Editing a minibinder against a clostridial alkaline-shock protein

The target is an alkaline-shock protein from Clostridia, or possibly one domain of it.

Target sequence: MENNNNLGQVKISNDVIVTIAGLAALEVEGVETITSLTDKLLKNNGVKIQIEDGKVTLDVVITVEYGMSIPDVSSKVQENVKNTVETMTGLEVSQVNIQVQEISFKKEREEKELAKQAKKEEAKLAKQAKKEEARQTTK

Starting binder sequence: SISANREGILTLLIRRVAGGNPVTGTIHKDGTVTATVTLEEDDPDNDEIIDDLKKVAEYFFLTYEPDPDDPNIIRLSLRESDYQLFLERLGSLN

Predicted structure:
Amino acid sequence: MENNNNLGQVKISNDVIVTIAGLAALEVEGVETITSLTDKLLKNNGVKIQIEDGKVTLDVVITVEYGMSIPDVSSKVQENVKNTVETMTGLEVSQVNIQVQEISFKKEREEKELAKQAKKEEAKLAKQAKKEEARQTTK
Amino acid sequence: SISANREGILTLLIRRVAGGNPVTGTIHKDGTVTATVTLEEDDPDNDEIIDDLKKVAEYFFLTYEPDPDDPNIIRLSLRESDYQLFLERLGSLN
């Protein structure tokens, strides 16, 4: 669908719209267990688009973190995807349909936090070593 | 406007790899748009975030410019002439 609000006709492909919708879904708290750049950008965004009469329907597949309210997360995804796609493309989004395909396991989330804490400890030690080197060179 | 759409799309993309740090957009008179990431000082995640920002910049044809006075401020800019290539890469993510 063409965006009539961008200097007449600016053609944004369906693939771009799909990517925008996927990025907007991933912004919502409770969506995703993503830890790597590949997962953040290139992983399956699970979005399908249909455009009829200038109106967009999006089908969005998401993974929800364990313990989150699926209805609440799904509603926030619907809102953020609609608002983001409309703002960025100028298209009217009439429907955003949510399918929850997976639930993120608590164990995997905890392992991610432990790795992050270990990295923070290494950075603190490196910073301390640099400060001691600087002191040794200062009169 | 066309500039606002480019700014919005760029900042949306950069927020995905900014580790939750603030991302602000700027539109320049020459049509260039810039996403500015402000990192938290001494955060151990910064090294991974910086690596990701550099990879994203390379893949999406963005310039990568740390602020010369503050290494926690990083600017990624999209020139108007690269916008079509940027959109092609963005669409290839699915």

All structures and effects on binding described here are computed predictions, and none has been measured in a laboratory.

Round 1. What happens when the starting binder, the first parent sequence, receives L12->V/E48->P?

Prediction: The variant ranks far lower and cannot be placed reliably on the target. In the binder's first helix, L12 had nestled among target I20, L23, E27 and M88, while E48 in the second helix only grazed target T35. Valine may be too short for that largely nonpolar patch, and proline may disturb the helix.

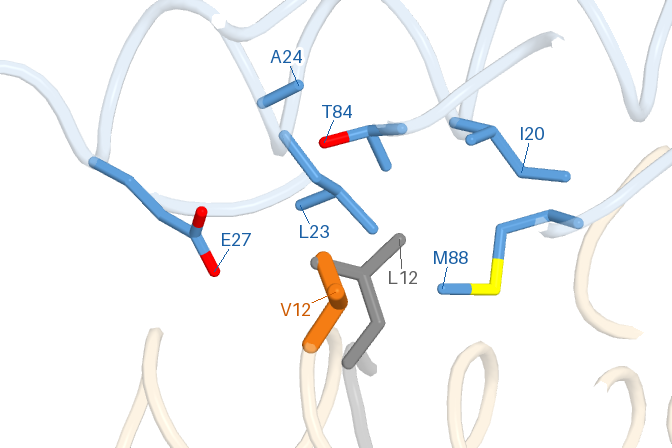
L12->V near target I20, L23, E27 and M88, with the old side chain gray, the new one orange and target residues blue. Only one of the repeated predictions is pictured each time, with dashes for its possible hydrogen bonds; only those that persist from model to model count as bonds in the text.

Round 2. How does the binder fare with L12->A/R16->G?

Prediction: It comes out far behind, with no dependable binding arrangement. Alanine removes most of the side chain that met target I20, L23 and M88, and glycine removes the one that lay against target L23 and L26. Lost packing and a floppier first helix are both plausible causes.

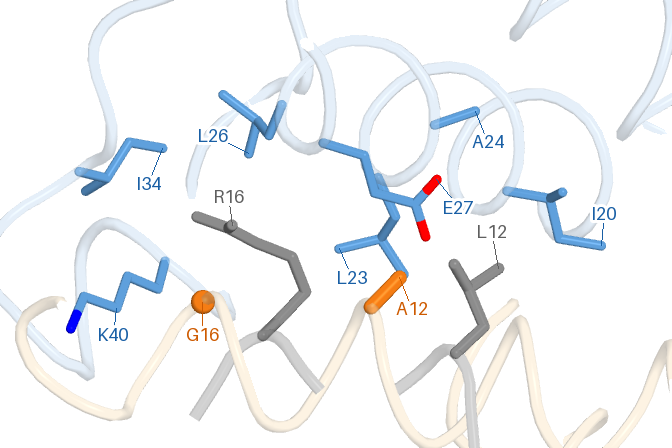
L12->A/R16->G beside target I20, L23, L26 and E27.

Round 3. What is the effect of K55->Q/G91->Q?

Prediction: These edits are predicted to impair binding greatly. Binder Q55 rests on target L37 as the lysine did. In the third helix, G91 had only skimmed the target, whereas Q91 hydrogen-bonds to target S13 and leans on V16. The binder shifts and picks up further contacts, so the contacts alone do not explain the loss.

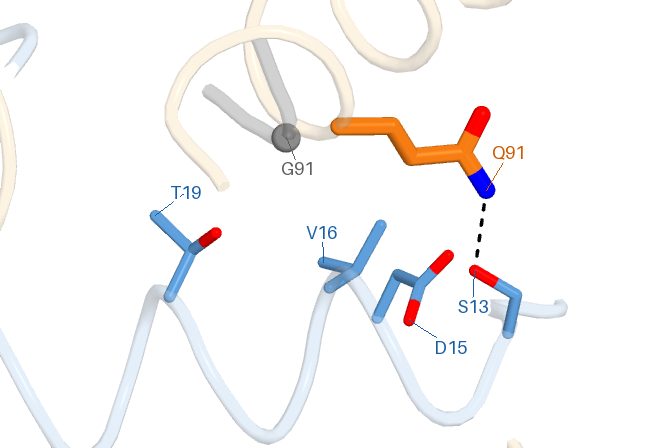
G91->Q with target S13, D15, V16 and T19.

Round 4. Where does S1->E/R15->Y stand against the parent sequence?

Prediction: It ranks lower. Binder position 1 has no lasting contact with either side chain. R15, in the first helix, had formed a salt bridge with target E27, which the uncharged tyrosine hardly reaches. Losing that charge pair is the likelier cause.

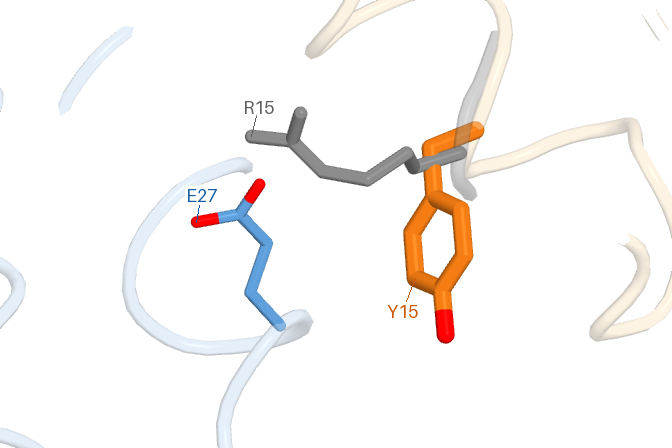
R15->Y opposite target E27.

Round 5. What follows from I9->R/R15->V?

Prediction: A much weaker binder is expected, and its position on the target is uncertain. Binder I9, in the first helix, had sat against target I20 and M88, a greasy surface that probably accommodates a charge poorly. Valine at 15 also cannot form the salt bridge to target E27.

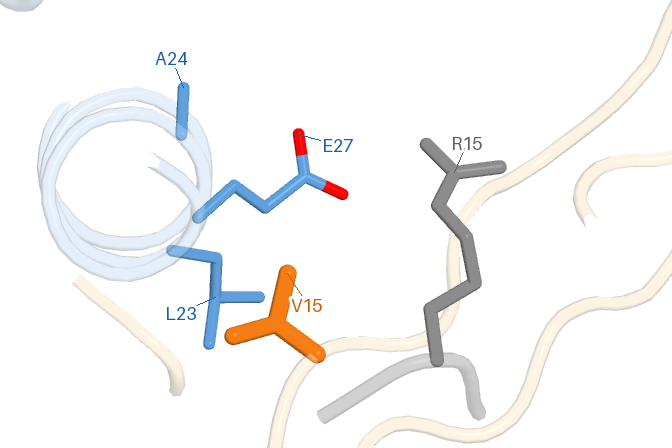
R15->V, overlaid on the parent's pose, near target L23, A24 and E27.

Round 6. How does L13->Y/V56->M compare?

Prediction: It falls far behind in the prediction and finds no convincing fit. Binder L13 had lightly brushed target L23 and L41, and V56, in the second helix, target L37 and L41. Such faint contacts explain little, though larger side chains might crowd the binder's own helices.

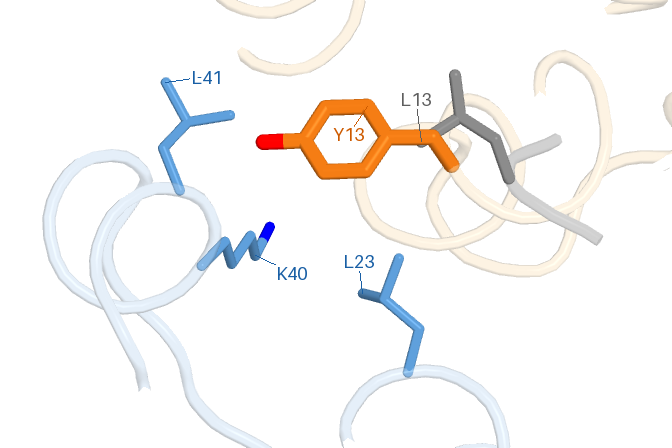
L13->Y near target L23, K40 and L41.

Round 7. What do the edits L12->E/R15->E/N94->Q do?

Prediction: They are predicted to impair binding severely, leaving no trustworthy complex. Glutamate at 12 would bring a charge to target I20, L23 and M88, and at 15 it would face the like charge of target E27. The binder's last residue, N94, had hydrogen-bonded to the backbone of target D15 and touched V18, a fit that longer glutamine may not reproduce.

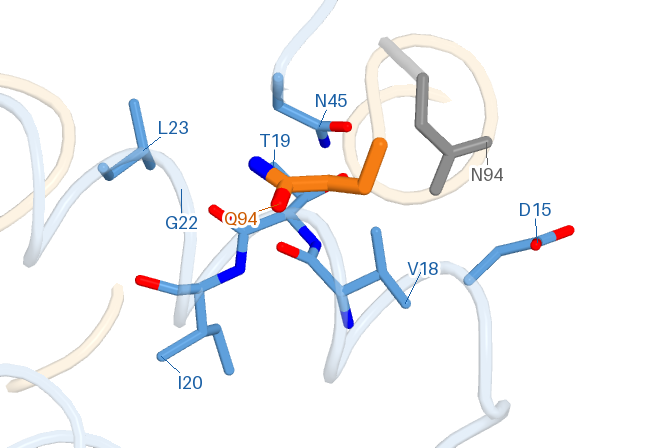
N94->Q, overlaid on the parent's pose, near target D15, V18 and T19.

Round 8. What becomes of the binder with R15->G/D42->S/F60->D?

Prediction: It ranks far lower, and its placement is unresolved. The edits remove the charges that paired binder R15 with target E27 and binder loop residue D42 with target K127. F60, in the second helix, had just reached target L41, a nonpolar neighbor unlikely to suit aspartate. Any of these could contribute.

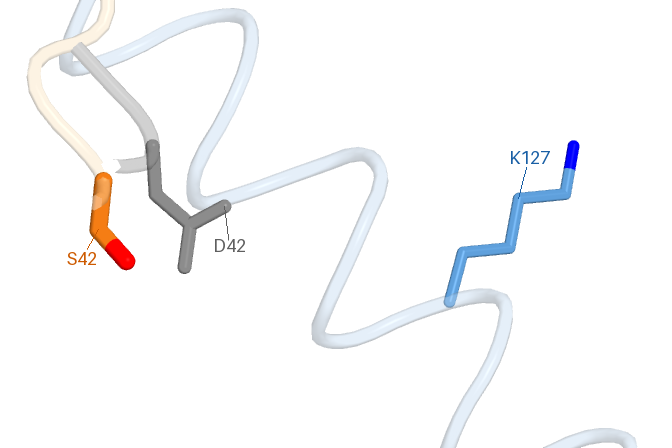
D42->S beside target K127.

Round 9. How does N5->Y/F60->W turn out?

Prediction: This variant is expected to be a far weaker binder, with no well-defined docking. Binder N5, early in the first helix, had rested on target M88, and binder F60 had been at the edge of target L41. Both replacements add bulk, so crowding is possible, but the contacts do not settle the cause.

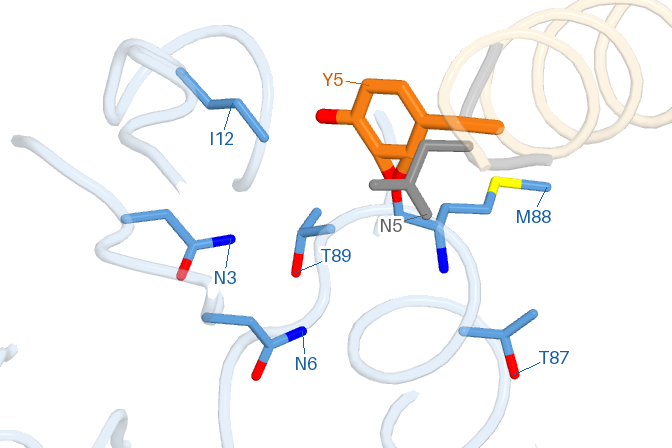
N5->Y near target T87, M88 and T89.

Round 10. What results from L13->M/D45->A?

Prediction: The design comes out behind. Binder M13 grazes target L23 much as leucine did, while alanine at 45, in the second helix, gives up a salt bridge to target K116. The binder shifts, and its loop loses the links from D42 to target K127 and from P44 to target K119 and K120. Leaving this lysine-rich stretch may account for the drop.

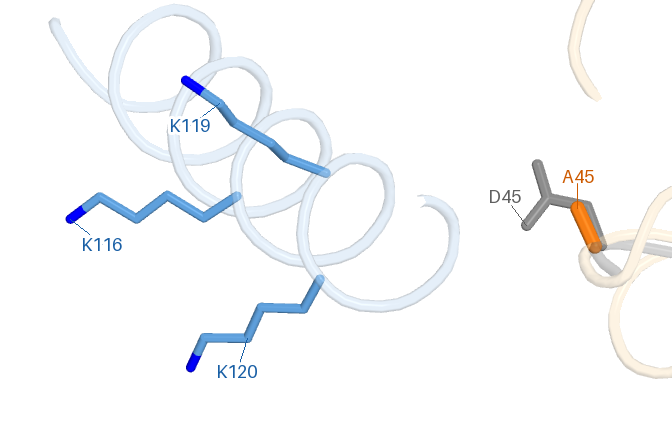
D45->A with target K116, K119 and K120.

Round 11. Where does R16->Y/V17->I/Y83->F rank?

Prediction: It ranks higher and becomes the parent sequence. Binder Y16 keeps arginine's contacts with target L23 and L26 and adds K40. In the third helix, F83 settles against target V10, where the more polar tyrosine had no stable contact. These ring contacts may outweigh a looser touch between binder I17 and target L37 and the loss of binder L93's contact with target L42, though no edit is tested alone.

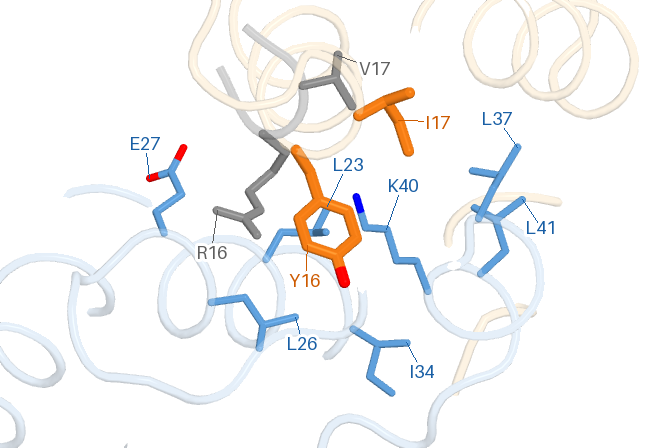
R16->Y/V17->I among target L23, L26, L37 and K40.

Round 12. What does L12->Y/F60->V do to this parent sequence?

Prediction: The pair is predicted to impair binding sharply. Binder Y12 hydrogen-bonds to target E27 and the backbone of A24 but loses leucine's contact with target I20, and V60 no longer reaches target L41. The binder shifts, separating its I9, R15 and K55 from target I20, E27 and L37, respectively. The new hydrogen bonds apparently do not repay the disturbed fit.

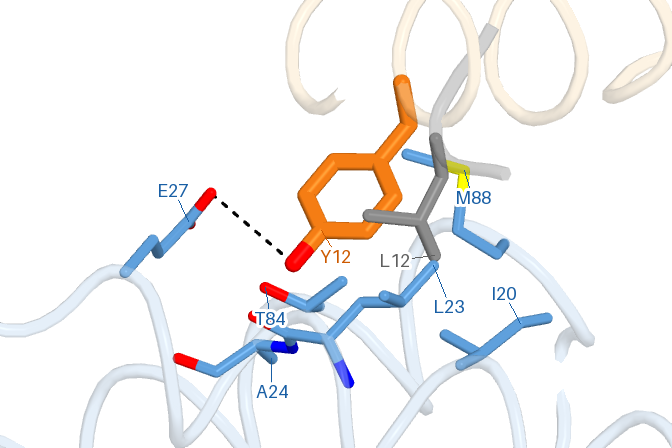
L12->Y amid target I20, A24, E27 and M88.

Round 13. How does A4->M/E41->F/E48->R fare?

Prediction: It ranks about level, so the parent sequence stays. Unlike alanine, binder M4 reaches target I12 and T89, and nearby binder residues gain contacts too. However, loop residue F41 gives up a salt bridge to target K127, and R48 brings a positive charge close to target K40. Gains and costs may cancel.

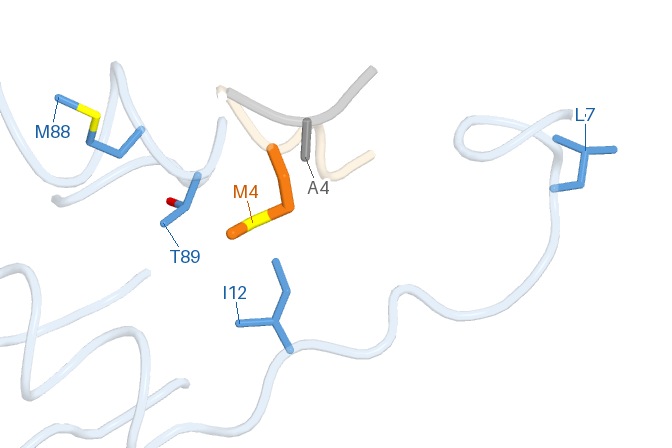
A4->M near target L7, I12, M88 and T89.

Round 14. What is the outcome of N5->R/E41->P?

Prediction: The variant comes out ahead, and both edits pass into the parent sequence. Binder R5, like asparagine, hydrogen-bonds to the backbone of target T87 and lies against M88, while P41 loses the salt bridge to target K127. These contacts do not explain the gain, although proline might stiffen the binder's loop.

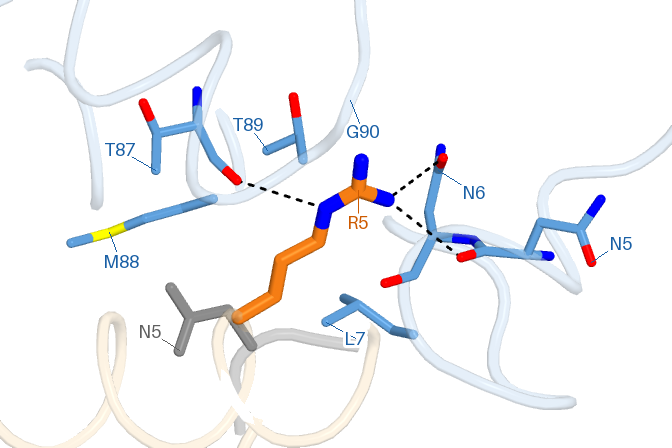
N5->R beside target L7, T87 and M88.

Round 15. What happens with G19->P/E48->R?

Prediction: The edits are predicted to improve binding and are carried forward. In a binder loop, P19 lightly meets target K40, where glycine had no lasting contact, and position 48 has no regular partner before or after. Elsewhere, binder F60 now presses on target L41 and F83 regains contact with target V10. The benefit may be indirect, perhaps through a less flexible loop.

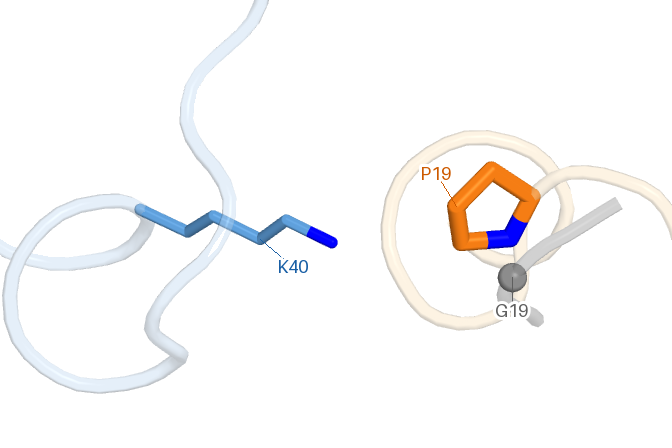
G19->P next to target K40.

Round 16. How does I2->M/I9->L/L87->K compare with the parent sequence?

Prediction: It ranks far lower, without a credible bound arrangement. Binder I2 had lain against target L7 and G8, I9 against target I20 and M88, and L87, in the third helix, against target V16. A charge beside V16 seems unfavorable, but the changes in shape at 2 and 9 may matter too.

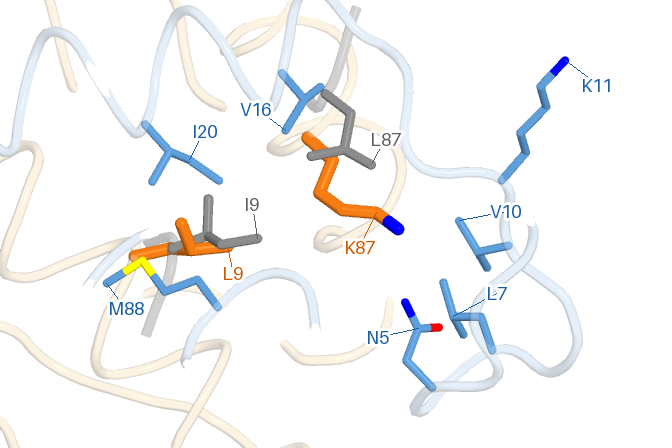
I9->L/L87->K with target V10, V16, I20 and M88.

Round 17. What comes of L12->Y/L87->Y?

Prediction: A much weaker binder is expected. Binder Y12 again gains hydrogen bonds to target A24 and E27 while leaving I20, and Y87 keeps only a glancing contact with target V16. Binder F60 and F83 also come away from target L41 and V10. The larger rings probably fit these sites less well than leucine.

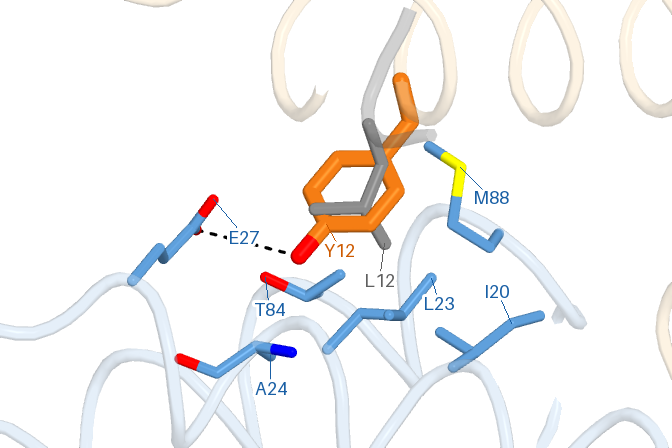
L12->Y surrounded by target I20, L23, A24, E27, T84 and M88.

The best design overall is the one from round 15, carrying N5->R/R16->Y/V17->I/G19->P/E41->P/E48->R/Y83->F. It ranks far higher than the starting binder, and its interface is predicted with confidence.

Final binder sequence: SISARREGILTLLIRYIAPGNPVTGTIHKDGTVTATVTLEPDDPDNDRIIDDLKKVAEYFFLTYEPDPDDPNIIRLSLRESDFQLFLERLGSLN

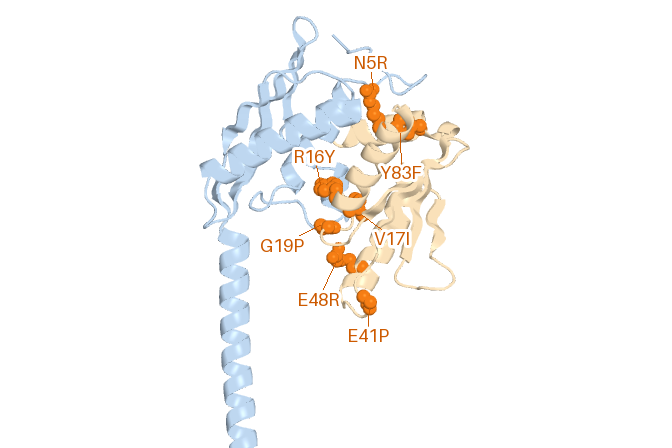
The whole final complex, with the target pale blue, the binder pale orange and side chains that differ from the start as orange spheres.

The predictions favor a binder whose first helix covers the target's nonpolar surface with closely fitted side chains: isoleucine at 9 and leucine at 12 against target I20 and M88, with L12 also reaching target L23. Beside them, they favor arginine at 15 to pair with target E27. The best design also has tyrosine at 16 across target L23, L26 and K40, and arginine at 5 along target L7 and M88, though each arrived with other edits, as did the loop prolines at 19 and 41.

The rest of the favored interface is largely hydrophobic. Binder I2 meets target L7, F60 meets target L41, F83 and L87 cover target V10 and V16, and L90 and L93 rest on target T19. Binder D52 and K55 lie against target L37, and N94 adds hydrogen bonds to target D15 and N44. The salt bridges to target K116 and K127 are absent from the best design.

The predictions argue against smaller, charged or aromatic replacements for binder L12, against removing the positive charge at 15, and against replacing I9, L13, F60 or L87. Every such variant ranks lower, although each also carries other edits. Extra hydrogen bonds are not favored when the existing nonpolar fit is disturbed along with them.